Biochemist: The binder covers a helix, the loop after it and a neighbouring strand on the surface of our target, a WGR domain-containing protein from Pseudomonas.

The target sequence is: MSRHFCLTRRSPGVVTRIECAIHPLAGGQGLWTLLCAAGLDAAQPSAVKAQGPFHGLAEAQAVLGEIIDNLRGQGYRNVDEPSIWCLHMQAELRRQNAGRGHPAGDFRWVP

The starting binder, an antibody Fv, is: VH: QVQLQESGPELVKPGASVKISCKASGYTLTSSRTSWVKQSNGKSLEWIGIIYSGGIGTNYNQKFKGKATLTVDQASSTAYMQLNSLTSEDSAVYYCVRTESFDPDISYWGQGTTLTVSS VL: DIVLTQSPSSIYASLGERVTLTCKASQDVYDYLNWFQQKPGKSPKTLIYRASNLQDGVPSRFSGGGSGQDYSLTISSLEFEDIGIYYCLQLRQKPWTFGGGTRLEIK

Computed backbone of the complex, before any changes:
């Protein structure tokens, strides 16, 4: 369902990385968020941001699709590597869920 | 399976406008983005533009700005392309192209709409 | 705009032959290149996405390869149903652009 995208762009002496993923928000209201992490490859991200909330998975996918298309035009290429910033994005998801009616005992996030 | 059904052939006069539709069965357009492609003389292909579902935006090939207008009706899961100020140069087959929900490179083509602009 | 140049413009080949078509981009397209087939009188059908991935429902005799600016489509053993025109399409940079096509015919 959700997909994680990892993209890199090479410049002389520098590789930048962007990771994006879509996740449901807590609270059982059918809301979704788009998480993006950006920074230098092989380093901690310099930014982690969320966009949303979106009303349903399809809306989030449309936004992600446009972001991916724009990044391709900026010189980013898709890489088939595991996420290196999963924990940073999990922390941002936790911040987005603050005050959204956490389900008792069963809040789980799987990257 | 995704099936894209476009509206039927159009015969129109110069100066008129036409609106071509593209409806998906088996999926909704809210999980996809829709591109439109012009095929001239049965061979030459040009990308016209793309509309992203959910009101995100529309990008046009500069060659078709002012000629084409892309819209989506989310309730009916139907994408539309309006072509304005038609001339004989607009006579072509027009395709809608949709992508899969989870991979924007996996794509499906409609059956095509033949547009004939005649004096 | 990124220009895609397909070669050869036409291929005449025998049943069972291995056929290779090429697509050269004017700049790196980062494997964001699709191949599709248009049989006579029919709408296009995507065969290969992102340079080398076979789309579901496409026969395994089709394969894609290459990287950077140079891409290829291979049919390992030509069949009669493969008659048609083959196009490449780059999805790296808008406006997205098409090659001029390679016409494939059976001797």
């Amino acid at each position: 369902m959700s997909r994680h995208f990892c993209l890199t762009r090479r410049s002389p002496g520098v590789v930048t990385r962007i990771e994006c993923a879509i996740h449901p928000l807590a609270g059982g209201q059918g809301l979704w968020t788009l998480l993006c992490a950006a920074g230098l490859d092989a380093a901690q991200p310099s930014a982690v941001k969320a966009q949303g909330p979106f009303h349903g998975l399809a809306e989030a996918q449309a936004v992600l699709g446009e972001i991916i298309d724009n990044l391709r035009g900026q010189g980013y290429r898709n890489v088939d590597e595991p996420s290196i910033w999963c924990l940073h994005m999990q922390a941002e998801l936790r911040r987005q869920n603050a005050g959204r009616g956490h389900p008792a005992g069963d809040f789980r996030w799987v990257p | 399976q995704v099936q894209l059904q476009e509206s039927g052939p159009e015969l129109v006069k110069p100066g008129a406008s036409v609106k071509i539709s593209c409806k998906a069965s088996g999926y909704t357009l809210t999980s996809s983005r829709t591109s439109w492609v012009k095929q001239s003389n049965g061979k030459s292909l040009e990308w016209i533009g793309i509309i992203y579902s959910g009101g995100i935006g529309t990008n046009y090939n500069q060659k078709f700005k002012g000629k084409a207008t892309l819209t989506v009706d989310q309730a009916s899961s139907t994408a539309y392309m309006q072509l304005n100020s038609l001339t004989s140069e607009d006579s072509a087959v027009y395709y809608c192209v949709r992508t899969e929900s989870f991979d924007p490179d996996i794509s499906y083509w409609g059956q095509g709409t033949t547009l004939t602009v005649s004096s | 705009d990124i220009v895609l140049t397909q070669s050869p413009s036409s291929i005449y080949a025998s049943l069972g032959e291995r056929v290779t078509l090429t697509c050269k981009a004017s700049q790196d397209v980062y494997d964001y290149l699709n191949w599709f087939q248009q049989k006579p009188g029919k709408s296009p059908k995507t065969l290969i996405y992102r340079a080398s991935n076979l789309q579901d429902g496409v026969p395994s005799r089709f394969s894609g390869g290459g990287s950077g600016q140079d891409y290829s489509l291979t049919i390992s053993s030509l069949e009669f149903e493969d008659i048609g025109i083959y196009y490449c399409l780059q999805l790296r940079q808008k406006p997205w652009t098409f090659g001029g096509g390679t016409r494939l015919e059976i001797k």

How do they meet?

Structural biologist: All structures and binding outcomes here are computed, so experiments might disagree. H: and L: mark the binder's heavy and light chains, target residues have no prefix, and numbering is sequential along each chain. H:R33 and H:Y52 meet D69 on the helix, H:D105 pairs with R72, and H:F102 reaches the strand at R3. L:Y30 and L:Y32 lie against the loop around R77.

Biochemist: Do H:S53P and H:G57V strengthen or weaken the complex?

Structural biologist: They are predicted to strengthen it, and this design becomes the incumbent. In CDR-H2, the serine only grazes A62 and the glycine has no lasting contact. Proline rests on A58 and A62, and valine on A62 and E66, while H:N59 gains a hydrogen bond to E66. Compact nonpolar groups probably suit these alanines, although H:I56 loses packing and H:D103 loses its salt bridge to R3.

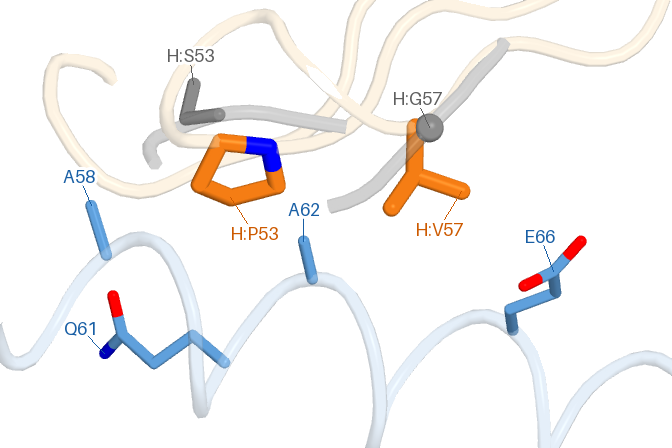
H:S53P and H:G57V beside A58, Q61, A62 and E66, with the old binder overlaid on the new pose, old side chains gray, new ones orange and target residues blue. Dashes in these pictures mark polar contacts in a single prediction; a bond that most other predictions lack is treated as absent in the text.

Biochemist: Is the design with H:S31M, H:P53V and L:Y30W a stronger or weaker binder than the incumbent?

Structural biologist: Weaker, by prediction. Methionine reaches F5 and Q61, valine trades A58 for Q61, and tryptophan shifts toward G73 and Q74, replacing packing on R77 with a backbone hydrogen bond. H:F102 loses its backbone bond to R3. The added bulk may not repay the contacts it displaces.

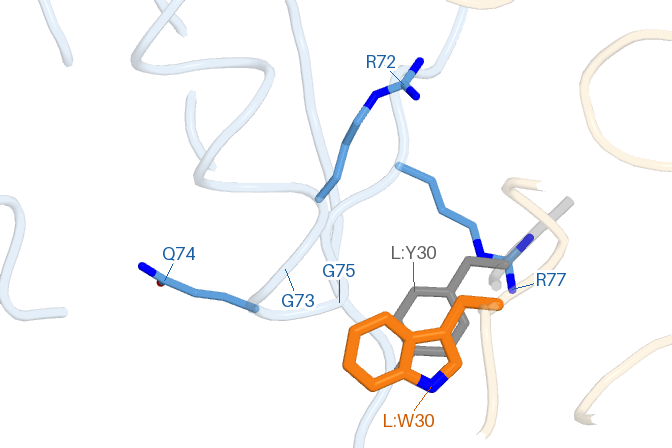
L:Y30W beside R72, G73, Q74, G75 and R77.

Biochemist: Would H:D105Y, L:Y30V and L:Y32D be preferred for engaging the target?

Structural biologist: No, the incumbent is expected to bind better. H:D105Y gives up the salt bridge to R72. L:D32 supplies another, but sacrifices tyrosine's packing and its hydrogen bonds to the Y76 and N78 backbone, while L:V30 keeps R77 and loses G75. Pairing a charge seems a poor substitute for holding the loop.

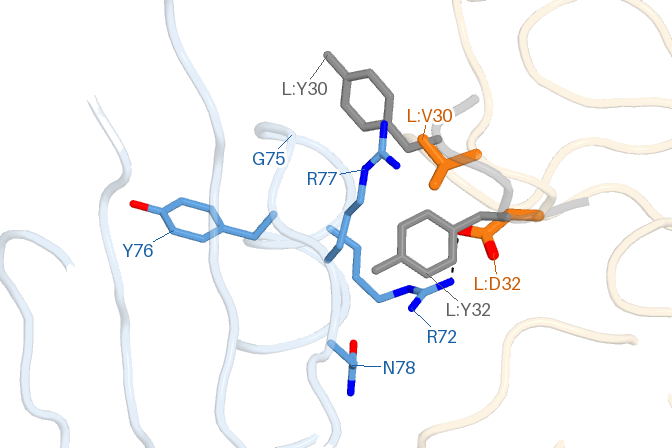
L:Y32D and L:Y30V with R72, G75, Y76, R77 and N78.

Biochemist: Do H:R33P and L:Y30D tighten or loosen the complex?

Structural biologist: They loosen it greatly in the prediction. No reliable pose emerges, so the new contacts are unknown. Plausibly, it is costly to remove both the arginine that pairs with D69 and the ring covering G75 and R77.

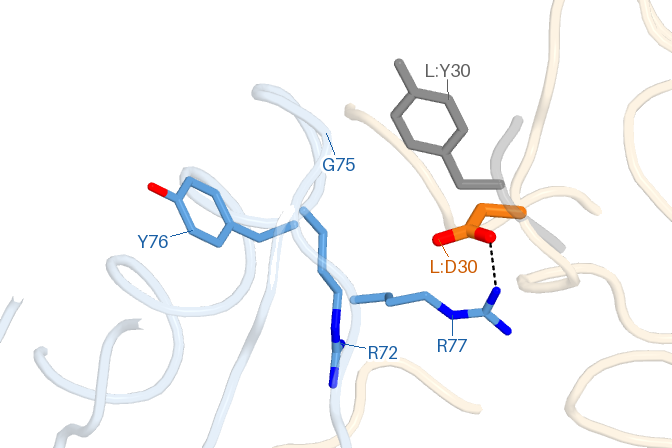
L:Y30D with R72, G75, Y76 and R77.

Biochemist: Is the binder stronger or weaker with H:P104D and L:L91D?

Structural biologist: Much weaker, as modelled. Both original residues just brush R72. L:D91 forms a salt bridge with it, but H:D104 finds no stable partner and H:F102 lets go of R3. Burying charge or freeing CDR-H3 from proline's constraint may outweigh the new bridge.

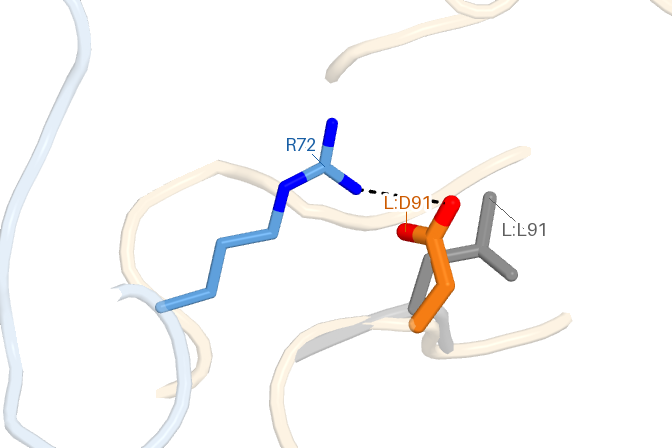
L:L91D beside R72.

Biochemist: Would H:T99S with L:D31E be favored over the incumbent?

Structural biologist: Yes, it is predicted to bind better, and both edits are kept. Neither residue at H:99 holds the target, and either acid at L:31 pairs with R77. Glutamate's longer reach might ease that pairing, but the contacts do not explain the gain.

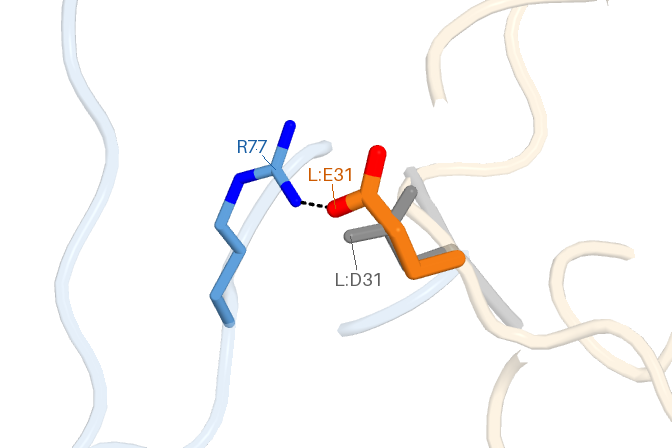
L:D31E beside R77.

Biochemist: Do H:S101A, L:Y32P and L:L91V strengthen or weaken the complex?

Structural biologist: They weaken the modelled complex sharply. Alanine settles against Q61, and valine grazes R72 as leucine does. Proline, however, loses tyrosine's packing on R72 and its bond to the N78 backbone, and L:Y30 slips off R77. A disrupted CDR-L1 is a likely cause.

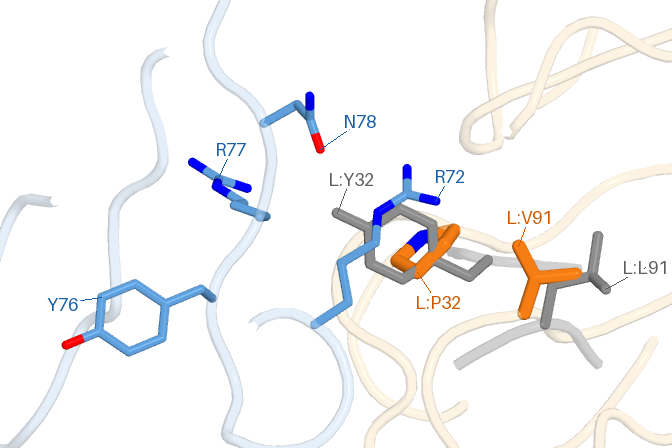
L:Y32P and L:L91V with R72, Y76, R77 and N78.

Biochemist: Do H:F102Y, H:D105G and L:Y32I make a stronger or weaker binder?

Structural biologist: A far weaker one, by prediction, with no trustworthy placement on the target. The edits remove the acid and the ring that hold R72, and add a hydroxyl where phenylalanine lies against R3, F5 and Q61. Any of these could contribute.

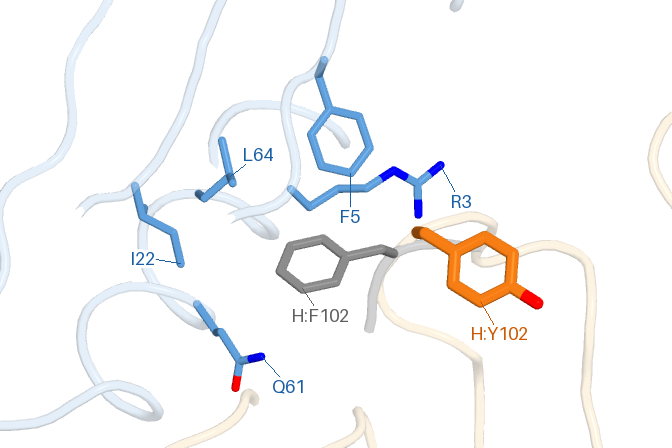
H:F102Y overlaid on the earlier design's pose, with R3, F5, I22, Q61 and L64.

Biochemist: Would H:V57P, H:F102W and L:R92H be preferred over the incumbent?

Structural biologist: No, the incumbent has better predicted binding. Proline keeps A62 and E66, and histidine still bonds to the backbone at the helix end. Tryptophan adds M1 but loses the backbone bond to R3, and H:P53 leaves A58. These modest shifts reveal no clear cause.

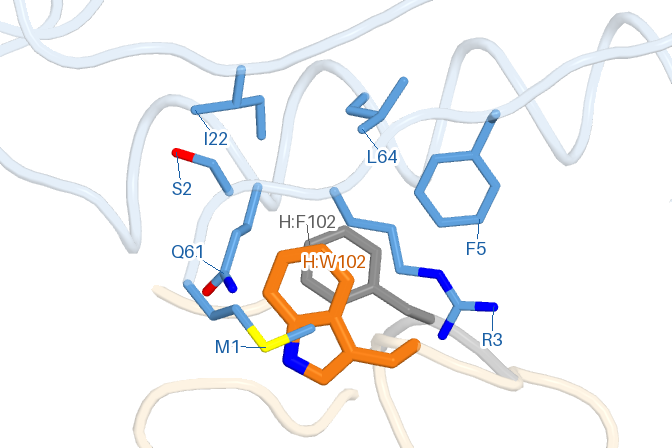
H:F102W among M1, R3, F5, I22, Q61 and L64.

Biochemist: What do H:F102L and L:Y32W do to the complex?

Structural biologist: They are expected to weaken it. Leucine keeps F5 and reaches L64, but leaves R3 and Q61. Tryptophan covers more of the loop and bonds to the backbone of Y76 instead of N78. Broader coverage apparently need not mean a better fit.

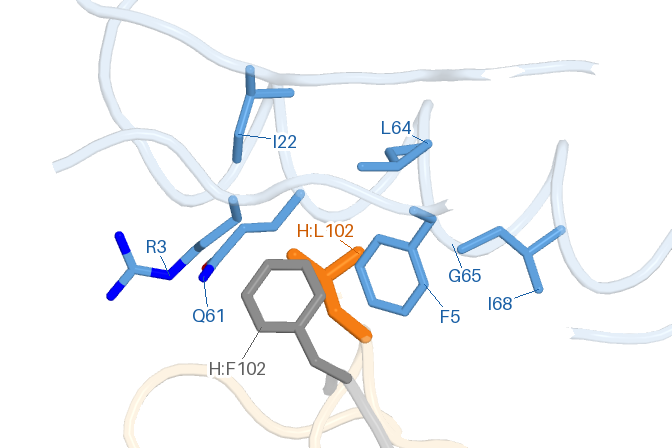
H:F102L among R3, F5, I22, Q61, L64, G65 and I68.

Biochemist: Is the H:R33Y and L:Y32L design stronger or weaker?

Structural biologist: Far weaker, as computed. H:Y33 bonds to the Q61 and G65 backbone but cannot replace arginine's charge at D69. Leucine still touches R72, yet has no hydroxyl for N78, and H:N59 loses its bond to E66. The lost polar contacts probably matter more than those gained.

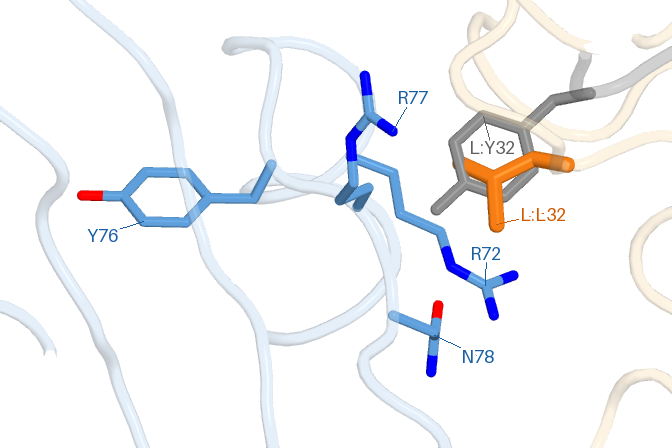
L:Y32L with R72, Y76, R77 and N78.

Biochemist: Would H:R33S with H:I56Y engage the target better?

Structural biologist: No, the prediction favors the incumbent. Tyrosine adds A58 to isoleucine's contact with E59, but the short, neutral serine abandons D69, and H:F102 loses its bond to R3. Extra packing seems not to compensate.

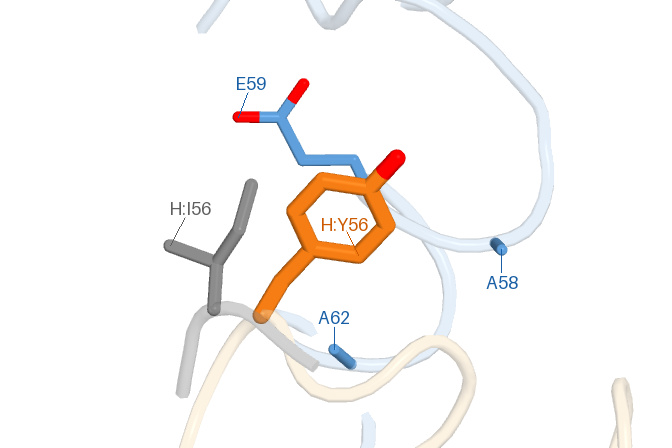
H:I56Y beside A58, E59 and A62.

Biochemist: Do H:R33Y, H:S101T and L:Y32D strengthen or weaken the complex?

Structural biologist: They weaken it greatly in the model, and the pose changes. H:Y33 now meets Q51, H:T101 skims residues including K49, and L:D32 pairs with R95. I read this as a loss of the original anchors at D69 and the loop.

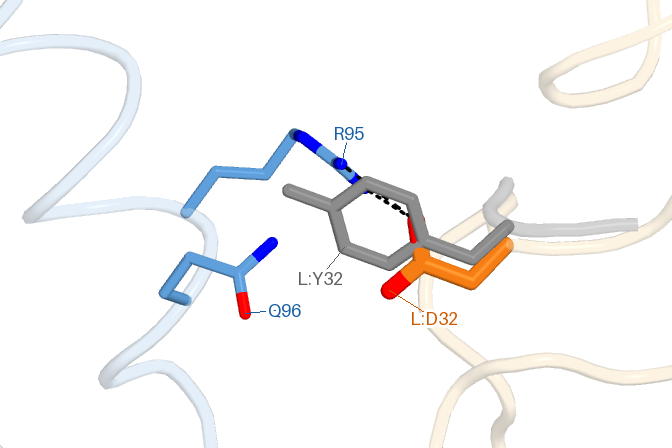
L:Y32D near R95 and Q96, with the old binder overlaid on the new pose.

Biochemist: Is binding stronger or weaker with H:R33I and H:F102L?

Structural biologist: Weaker, by prediction. Leucine leaves R3 and lies against F5, Q61, L64 and G65. Isoleucine makes no lasting contact, and D69 loses both its salt bridge and the packing from L:W96. Again, that acid appears to need a positive partner.

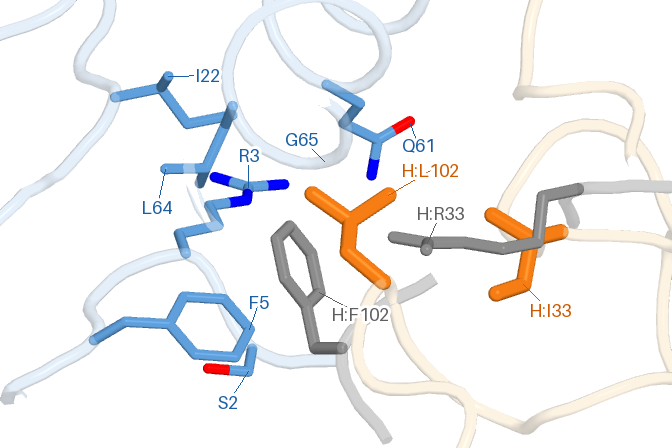
H:F102L and H:R33I with R3, F5, I22, Q61, L64 and G65.

Biochemist: Would H:N59K with H:F102I be preferred?

Structural biologist: No, predicted binding is about level, so the incumbent stays. Lysine turns the hydrogen bond with E66 into a salt bridge, while isoleucine exchanges R3 for L64 and G65. H:V57 comes off E66 and L:W96 off D69. Gains and losses may cancel.

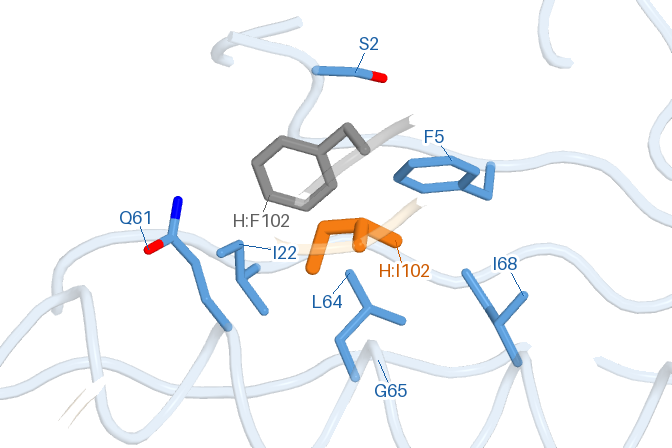
H:F102I among F5, I22, Q61, L64, G65 and I68.

Biochemist: Do H:I106K, H:S107F and L:N53K tighten or loosen the complex?

Structural biologist: They are predicted to tighten it, and all are carried forward. In CDR-L2, lysine forms a salt bridge with D80, where asparagine has no stable contact. The heavy-chain positions stay off the target but might reshape CDR-H3, since H:F102 gains H4 and L64 while losing its bond to R3. The new bridge is an attractive explanation, though its effect is not isolated.

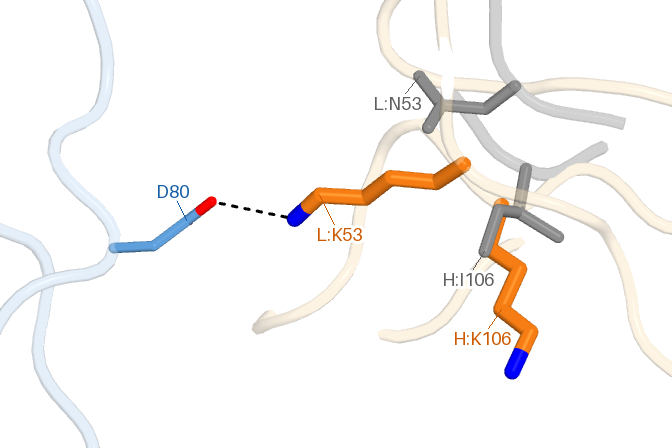
L:N53K and H:I106K, shown with D80.

Biochemist: Is the design with H:Y52H, H:P104R and H:D105E stronger or weaker than the incumbent?

Structural biologist: Much weaker, as modelled. Histidine bonds to E66 but loses tyrosine's contacts with G65 and D69. Arginine gives up proline's packing on F5 and pairs with D69, yet sits near the equally positive R72, which glutamate still engages. Repulsion and poorer CDR-H2 packing may both contribute, as H:P53 and H:V57 also lose contacts.

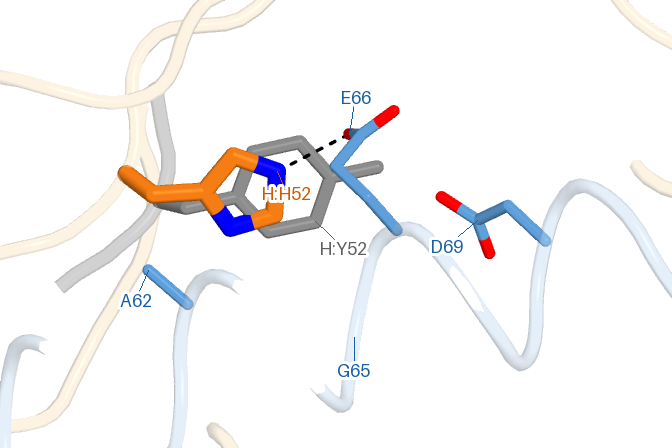
H:Y52H beside A62, G65, E66 and D69.

Biochemist: Which design comes out best overall?

Structural biologist: The one carrying H:S53P, H:G57V, H:T99S, H:I106K, H:S107F, L:D31E and L:N53K. It is predicted to bind far better than the start, with a confidently modelled interface.

Its sequence is: VH: QVQLQESGPELVKPGASVKISCKASGYTLTSSRTSWVKQSNGKSLEWIGIIYPGGIVTNYNQKFKGKATLTVDQASSTAYMQLNSLTSEDSAVYYCVRSESFDPDKFYWGQGTTLTVSS VL: DIVLTQSPSSIYASLGERVTLTCKASQDVYEYLNWFQQKPGKSPKTLIYRASKLQDGVPSRFSGGGSGQDYSLTISSLEFEDIGIYYCLQLRQKPWTFGGGTRLEIK

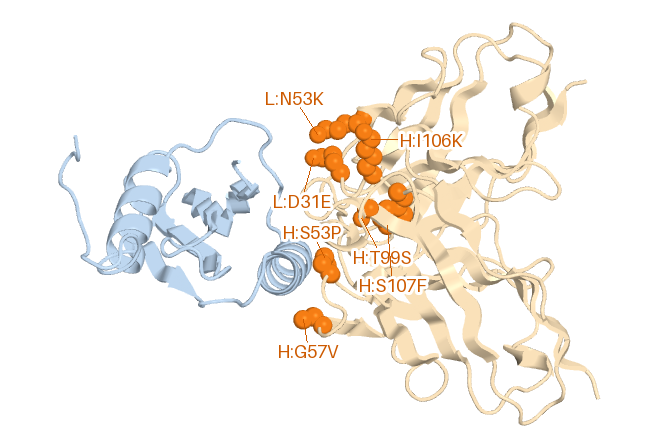
The whole final complex, with the target pale blue, the binder pale orange and side chains that differ from the start as orange spheres.

Biochemist: So what does this target want from a binder?

Structural biologist: The edits come in groups, so preferences at single positions are inferences. Along the helix, the predictions favor compact nonpolar residues at H:53 and H:57, with arginine at H:33 and tyrosine at H:52 holding D69. H:102 suits a hydrophobic side chain against F5 and L64. Phenylalanine is retained there, although isoleucine draws level alongside H:N59K.

Toward the loop, they favor complementary charges: aspartate at H:105 for R72, acids at L:28 and L:31 for R77, and basic residues at L:50 and L:53 for D80. Tyrosines at L:30 and L:32 cover the loop, with L:Y32 combining ring packing and hydrogen bonds to the target's backbone, while L:R92 bonds to the helix end.

They argue against replacing H:R33, H:D105 or L:Y32, since every design that does so fares worse, and against crowding new charges around R72 from H:104 or L:91. A new salt bridge looks most useful when it extends the interface and leaves those anchors in place.